# Reading the interface of a minibinder for 8-oxo-dGTP diphosphatase

The target is 8-oxo-dGTP diphosphatase from the Terrabacteria group.

Target sequence: MKSYNCIIVLNKEKDRILFCKRMKDPYEGLYNFVGGKIEEGEDSLAAAYRELYEETGITDKDIILYPFMDYIWHFQQIRMEVYVGVLKNEVELQREKHPLCWLDFSQDFFDMKLFAGEGNIGHMIEILKMTKLSD

Starting binder sequence: PTLIRRFELDGEVVSLTIVPQEDGETVVVAVSRPSPEGRIVAEPVGVPAERADEAVEELLRLAREEVRR

Folding the sequences together gives this model.
């Protein structure tokens, strides 16, 4: 089973979600969540913080990550662990590989001309809207 | 158009999406449900659009079985 993660980051006000704009295939030019491959033998929570730091510069001093969802593609043998967290404070983002941006909830997160993931980003955000988030 | 629905199965909220794909021929059906570990589990499946109702029924049947554990 190949294991990946993605991290849903909300600003302190909980009215904006952090996305990256992909600069390479798959999904070149589309918004996606921060995340990546979980390495063999790597602790799942440690991997989530590692990927978040590598892509954005955000650390465990800025955010507490909570497990949120698992996506499982049985035929492809893929699992994606979804984490969510709310920033404790404003942070200066590092833009190492992909442009980063904050998007509000007015977006059509199912629009595949804008968002990666074949509609699954939309599904995650619909669940997020029904979830009470800890600070 | 994308379909979004919520259902209660055996006292737990289950969420459903059906998302038409850009090929005009397939949809992705995803059902998400609570797990015993407290995480929400989603199992998306791509099917021909004419089989979407079949896929929903099967995913809901499987979700029902897992809730009864």

All structures and effects on binding here are computed predictions, not measurements.

## T17H and Q21A

Problem: Could T17H with Q21A boost binding over the starting binder, our first reference?

Solution: No, predicted binding falls. In the reference, binder T17 touches target F110 and hydrogen-bonds to target H123, while binder Q21 bonds to the backbone of target E118. Alanine cannot make that bond, and histidine may crowd its neighbours, but the mutant cannot be placed reliably.

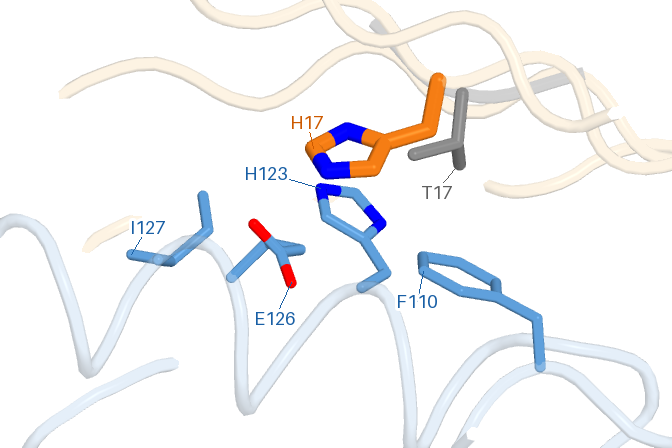
T17H, with the old side chain gray, the new one orange and target F110, H123, E126 and I127 blue. Here and below, any dashes link polar atoms that lie close in one sampled model; some don't hold up in repeat predictions, and the text doesn't count them.

## T2W and V41Y

Problem: What consequence do T2W and V41Y have for binding?

Solution: Predicted binding becomes much weaker. Binder loop residue T2 rests on target F110, and V41 in binder strand 4 grazes target D70 and I72. Either large ring might be hard to accommodate, though the mutant's position is too uncertain to tell.

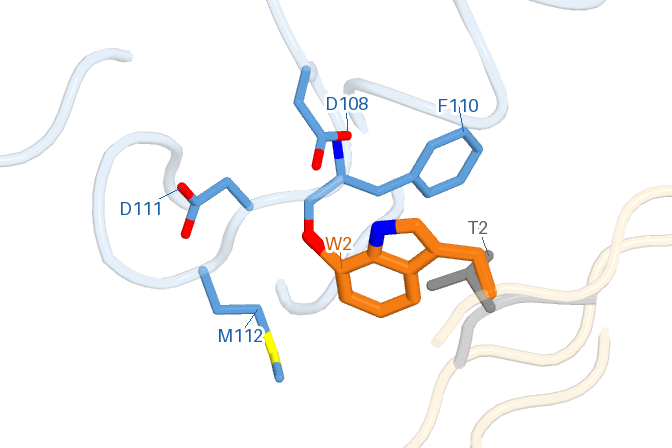
T2W beside target D108, F110, D111 and M112.

## R39Y and P44L

Problem: Would the R39Y, P44L mutant bind better or worse than the reference?

Solution: Far worse, by prediction, with no dependable bound structure. In binder strand 4, R39 forms a salt bridge with target D70, and P44 sits against target Y71 and W73. Tyrosine removes the charge and leucine replaces a compact ring, so either could contribute.

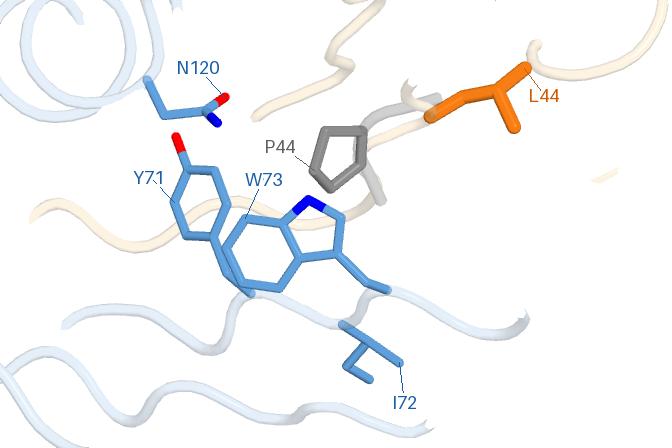
P44L laid onto the earlier pose, near target Y71, I72, W73 and N120.

## Q21K and R39S

Problem: Does the Q21K, R39S mutant gain or lose affinity, and why?

Solution: It loses much of its predicted affinity. Lysine may disturb the fit of binder Q21 against target M112 and E118, and serine cannot form a salt bridge with target D70. Without a trustworthy placement, both explanations remain inferences.

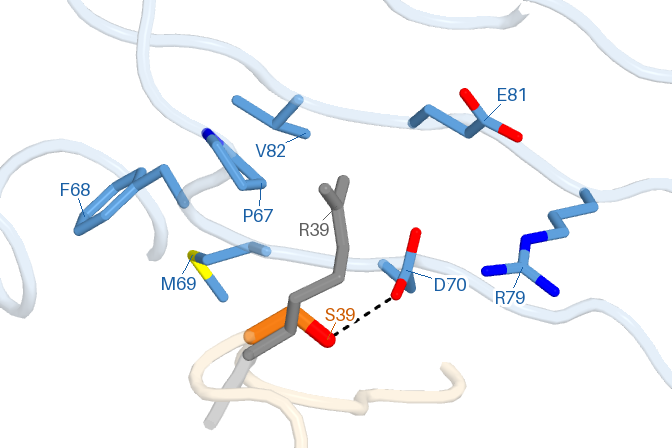
R39S near target P67, F68, D70 and R79.

## S15H and A30T

Problem: Could S15H with A30T strengthen binding?

Solution: Yes, predicted binding rises greatly, and this mutant becomes the reference. In binder strand 2, H15 contacts target I127 as serine did. In binder strand 3, T30 keeps alanine's contact with target H123 and adds a hydrogen bond to target N120. That new bond may help, but the two changes are not tested separately.

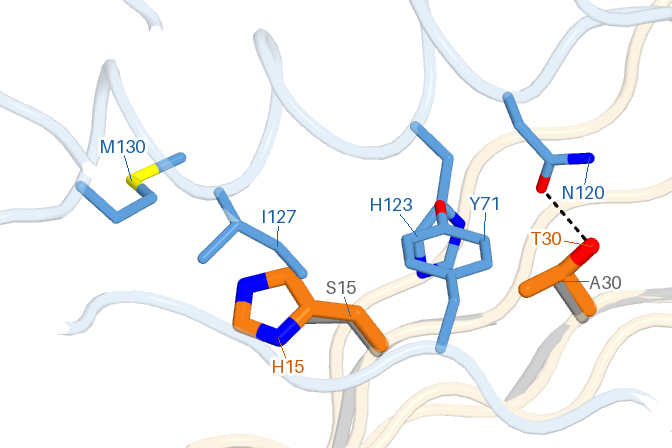
S15H and A30T with target Y71, N120, H123 and I127.

## R39E and I40V

Problem: What do R39E and I40V do to binding?

Solution: Modelled binding becomes much weaker. Binder E39 brings a negative charge to target D70, probably replacing attraction with repulsion. Binder V40 loses isoleucine's packing against target M69 and I127 and its backbone bonds to target F68 and D70. The binder shifts, also losing hydrogen bonds to target E118 and N120.

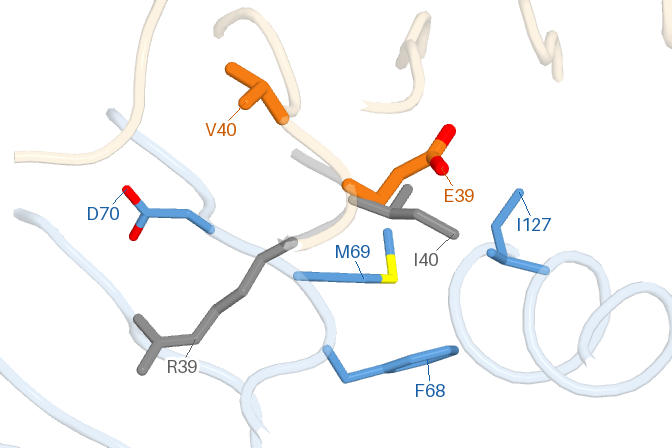
R39E and I40V, with the old binder laid onto the new pose, near target F68, M69, D70 and I127.

## H15L and P44S

Problem: Would the H15L, P44S mutant bind better or worse than the reference?

Solution: Neither; the prediction is about the same, so the reference stays. Binder L15 reaches beyond target I127 to H123, E126 and M130. Binder S44 gives up target Y71, keeps W73, and hydrogen-bonds to target N120 and the I72 backbone. Gains and losses may cancel.

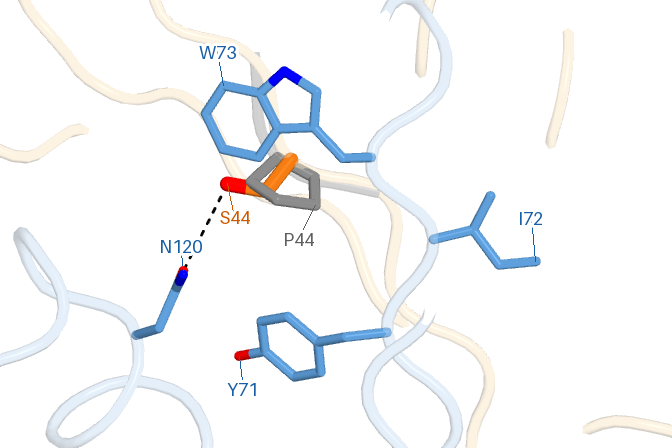
P44S among target Y71, I72, W73 and N120.

## H15N and E43R

Problem: Does the H15N, E43R mutant gain or lose affinity?

Solution: Neither; predicted affinity is conserved, and neither change is kept. Binder N15 still meets target I127, while binder R43 loses glutamate's hydrogen bond to target H74. The bond from binder T30 to target N120 also disappears, suggesting that neither bond is indispensable.

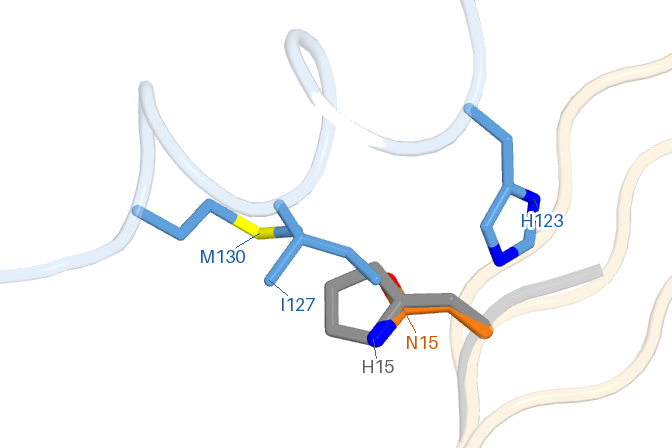
H15N beside target H123, I127 and M130.

## E22I and S32W

Problem: Could E22I with S32W boost binding?

Solution: No, predicted binding drops sharply, and no convincing complex emerges. Binder loop residue E22 lies against target M112, while S32 in binder strand 3 hydrogen-bonds to target H123. Tryptophan plausibly overfills the space that serine occupies, although the loop change may also matter.

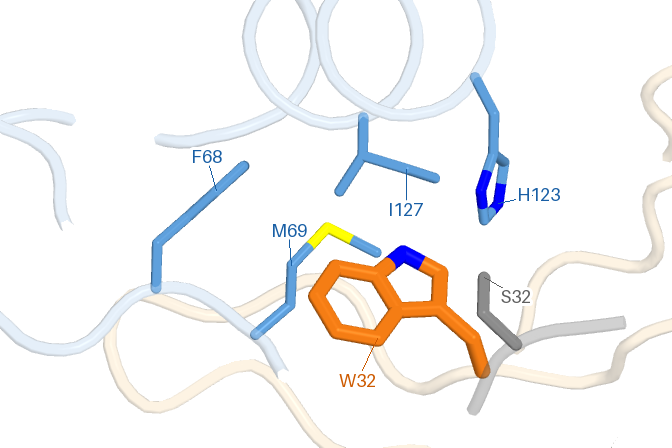
S32W near target F68, M69, H123 and I127.

## I4V and R39Q

Problem: What consequence do I4V and R39Q have for binding?

Solution: Essentially none is predicted, and the reference stands. V4 in binder strand 1 retains the contacts with target F110 and E126. Binder Q39 only brushes target P67, F68 and D70, so the salt bridge appears dispensable here. Its loss alone probably does not explain the earlier results involving R39.

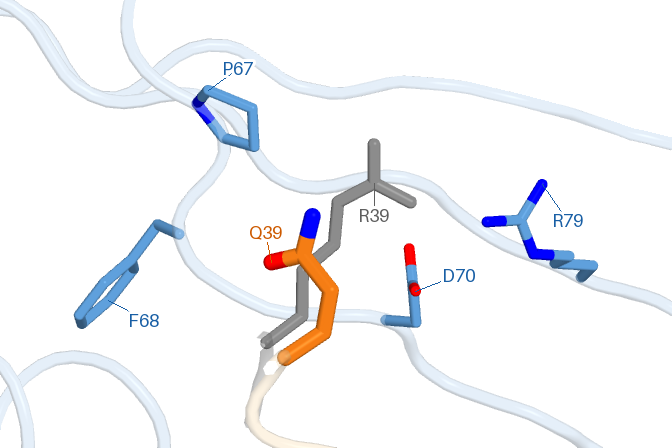
R39Q with target P67, F68, D70 and R79.

## V13T, H15L, P34I and E43N

Problem: Would a mutant with V13T, H15L, P34I and E43N bind better or worse?

Solution: Better, by prediction, and all four changes enter the reference. Binder L15 spreads from target I127 to H123 and E126, a helix surface that may suit its nonpolar chain. Binder positions 13 and 34 now lightly reach target M130, with I34 also skimming target I127. Binder N43 keeps the bond to target H74 and adds one to the target I72 backbone. No single change can claim the gain.

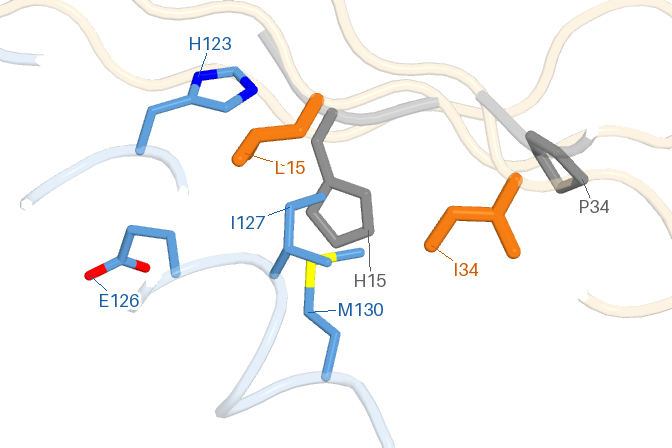
H15L and P34I beside target H123, E126, I127 and M130.

## P20V and A42E

Problem: Does the P20V, A42E mutant gain or lose affinity, and why?

Solution: It suffers a large predicted loss. Binder position 20 stays in faint contact with target M112. Binder A42, however, pairs its backbone with target D70 and I72 and rests on Y71, and E42 loses all of this. A long, charged side chain probably fits poorly where the two strands join.

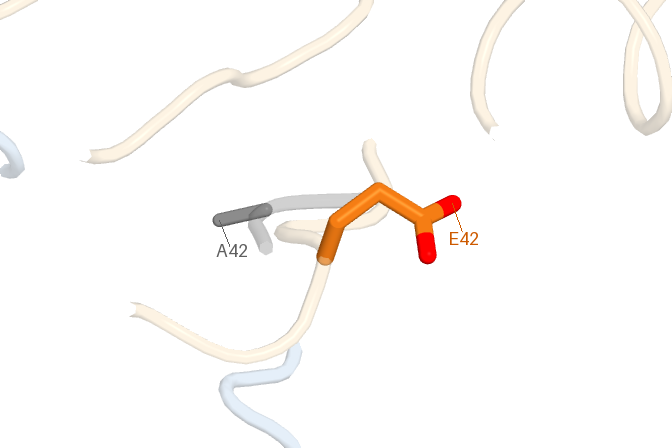
A42E, with the old binder laid onto the new pose and no target residue near enough to draw.

## L15N and T30S

Problem: Could L15N with T30S improve binding?

Solution: No, binding is expected to weaken. Binder N15 keeps target I127 but loses H123 and E126. Binder S30 still bonds to target N120 and touches H123, yet lacks threonine's methyl group and its contact with target Y71. Reduced packing is a plausible cause, though asparagine was tolerated earlier in place of histidine.

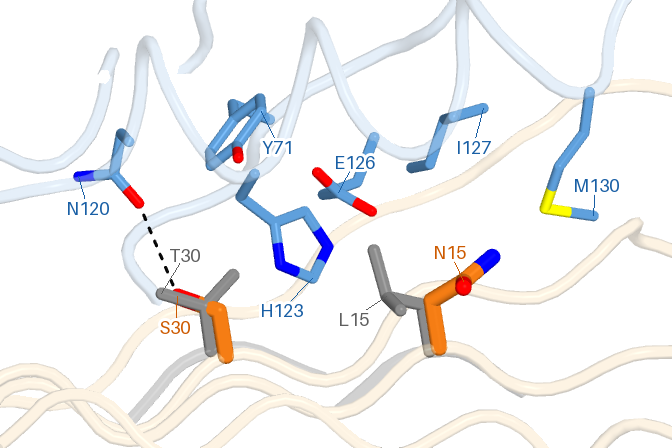
L15N and T30S with target Y71, N120, H123, E126 and I127.

## R39L and A42L

Problem: What do R39L and A42L do to binding?

Solution: Computed binding becomes much weaker. Binder L39 lets go of target D70. Binder L42 keeps the backbone pairing and adds target M69 and H123 to its Y71 contact, but binder T30 loses target Y71 and N120. Leucine's bulk may make contacts at its neighbours' expense.

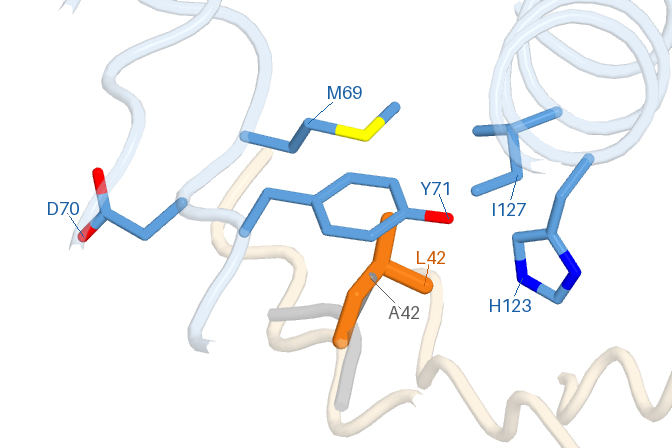
A42L among target M69, D70, Y71 and H123.

## I40K and N43V

Problem: Would the I40K, N43V mutant bind better or worse than the reference?

Solution: It is predicted to bind better and becomes the reference. Like isoleucine, binder K40 lies against target F68, M69 and I127, presumably using its long hydrocarbon stem, and bonds to the target D70 backbone. Binder V43 loses the hydrogen bonds to target I72 and H74. Valine generally suits strands, but the contacts do not explain the gain.

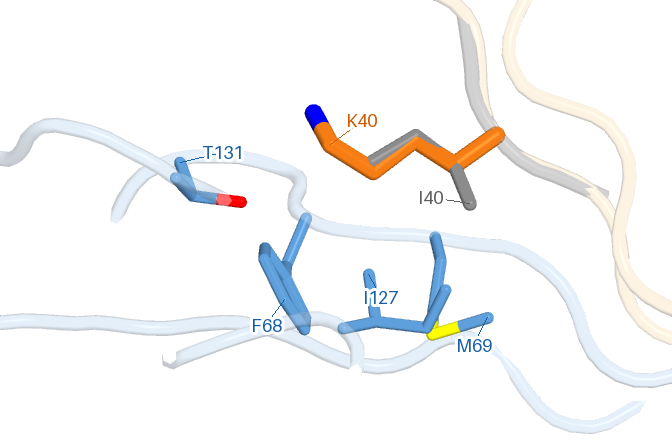
I40K beside target F68, M69, I127 and T131.

## I34L and V67L

Problem: Does the I34L, V67L mutant gain or lose affinity?

Solution: Neither; modelled affinity holds, and the reference is retained. Binder L34 touches target I127 just as isoleucine does, while position 67 in the binder helix makes no lasting target contact with either side chain.

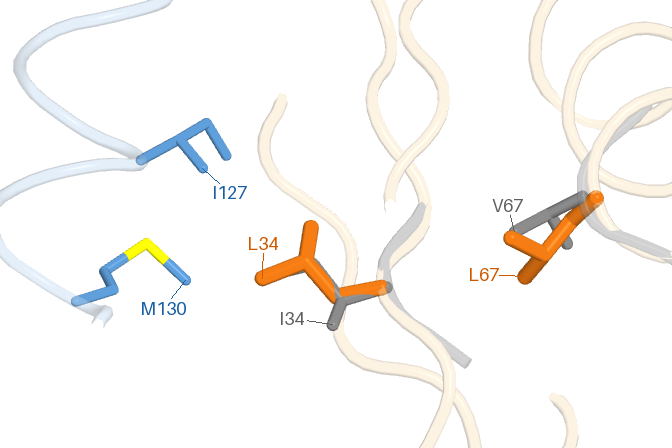
I34L and V67L with target I127 and M130.

## R6F and K40I

Problem: Could R6F with K40I boost binding?

Solution: No, predicted binding stays level, so neither is adopted. F6 in binder strand 1 adds target E126 to arginine's contact with M130. Binder I40 makes the same contacts as lysine, suggesting that a positive charge is not required there.

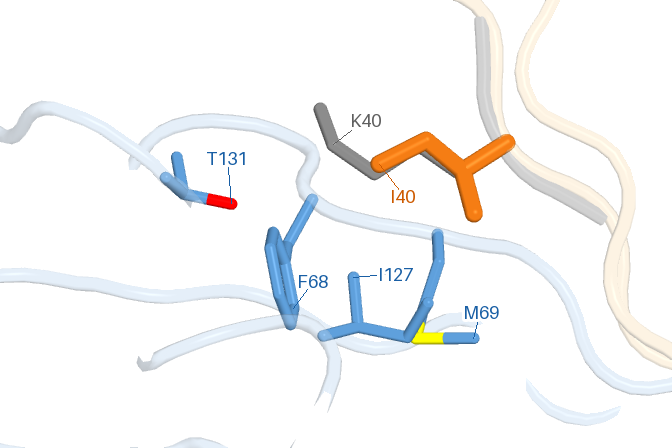
K40I near target F68, M69, I127 and T131.

## I34L, K40A, G46R and E58L

Problem: What consequence do I34L, K40A, G46R and E58L have for binding?

Solution: Predicted binding becomes weaker. Binder A40 keeps target M69 and the backbone bond to D70 but loses target F68 and I127, and binder T30 loses its bond to target N120. Binder L34 still meets target I127, binder R46 makes no stable contact, and binder position 58 still only grazes target F75. Shortening residue 40 is the likeliest cause, though it is not isolated.

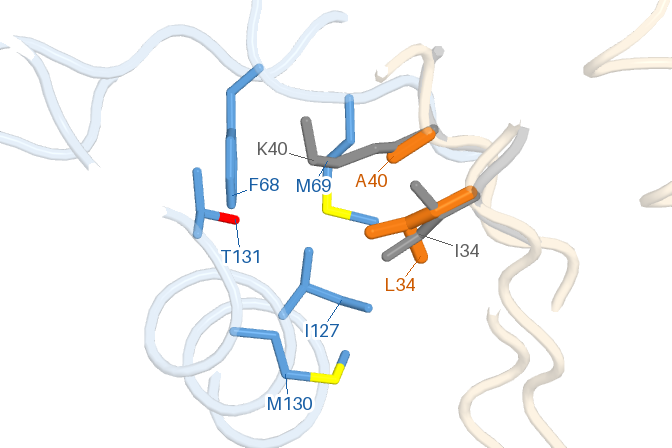
K40A and I34L with target F68, M69, I127 and M130.

## What this target wants

The best design overall is the I40K, N43V mutant, which differs from the start by V13T, S15L, A30T, P34I, I40K and E43V. It is predicted to bind far better than the start, with a confidently modelled interface.

Final sequence: PTLIRRFELDGETVLLTIVPQEDGETVVVTVSRISPEGRKVAVPVGVPAERADEAVEELLRLAREEVRR

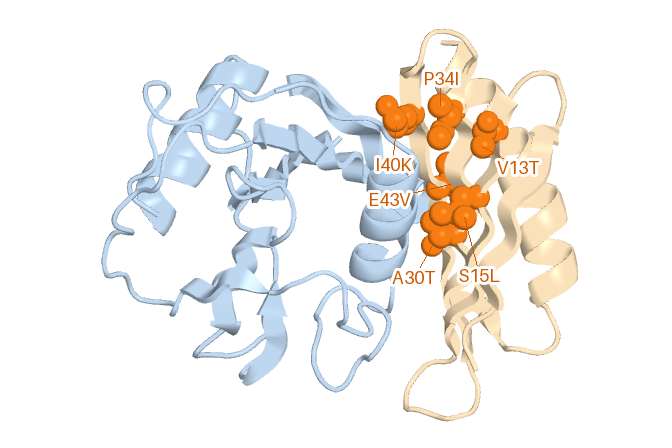
The final complex, with the target pale blue, the binder pale orange and side chains that differ from the start as orange spheres.

The predictions favor a binder whose strand 4 pairs with the backbone of target D70 and I72 through binder positions 40 and 42. Position 42 appears to need a small residue such as alanine, whereas position 40 suits lysine or isoleucine, long enough to reach target F68, M69 and I127. Binder P44 covers target Y71 and W73, and binder position 43 need not form hydrogen bonds.

Against the target helix bearing N120, H123 and I127, the favored binder combines nonpolar L15 and I34 with small hydroxyl-bearing T17, T30 and S32. Binder T2, I4 and V19 gather around target F110, and binder Q21 bonds to the backbone of target E118.

The predictions argue against bulk at binder positions 17, 32 and 42, trimming positions 15 and 30 together, and shortening position 40. At binder position 39, arginine or glutamine is acceptable, while an acid facing target D70 is best avoided. Because every mutant combines changes, these preferences for individual positions remain inferences.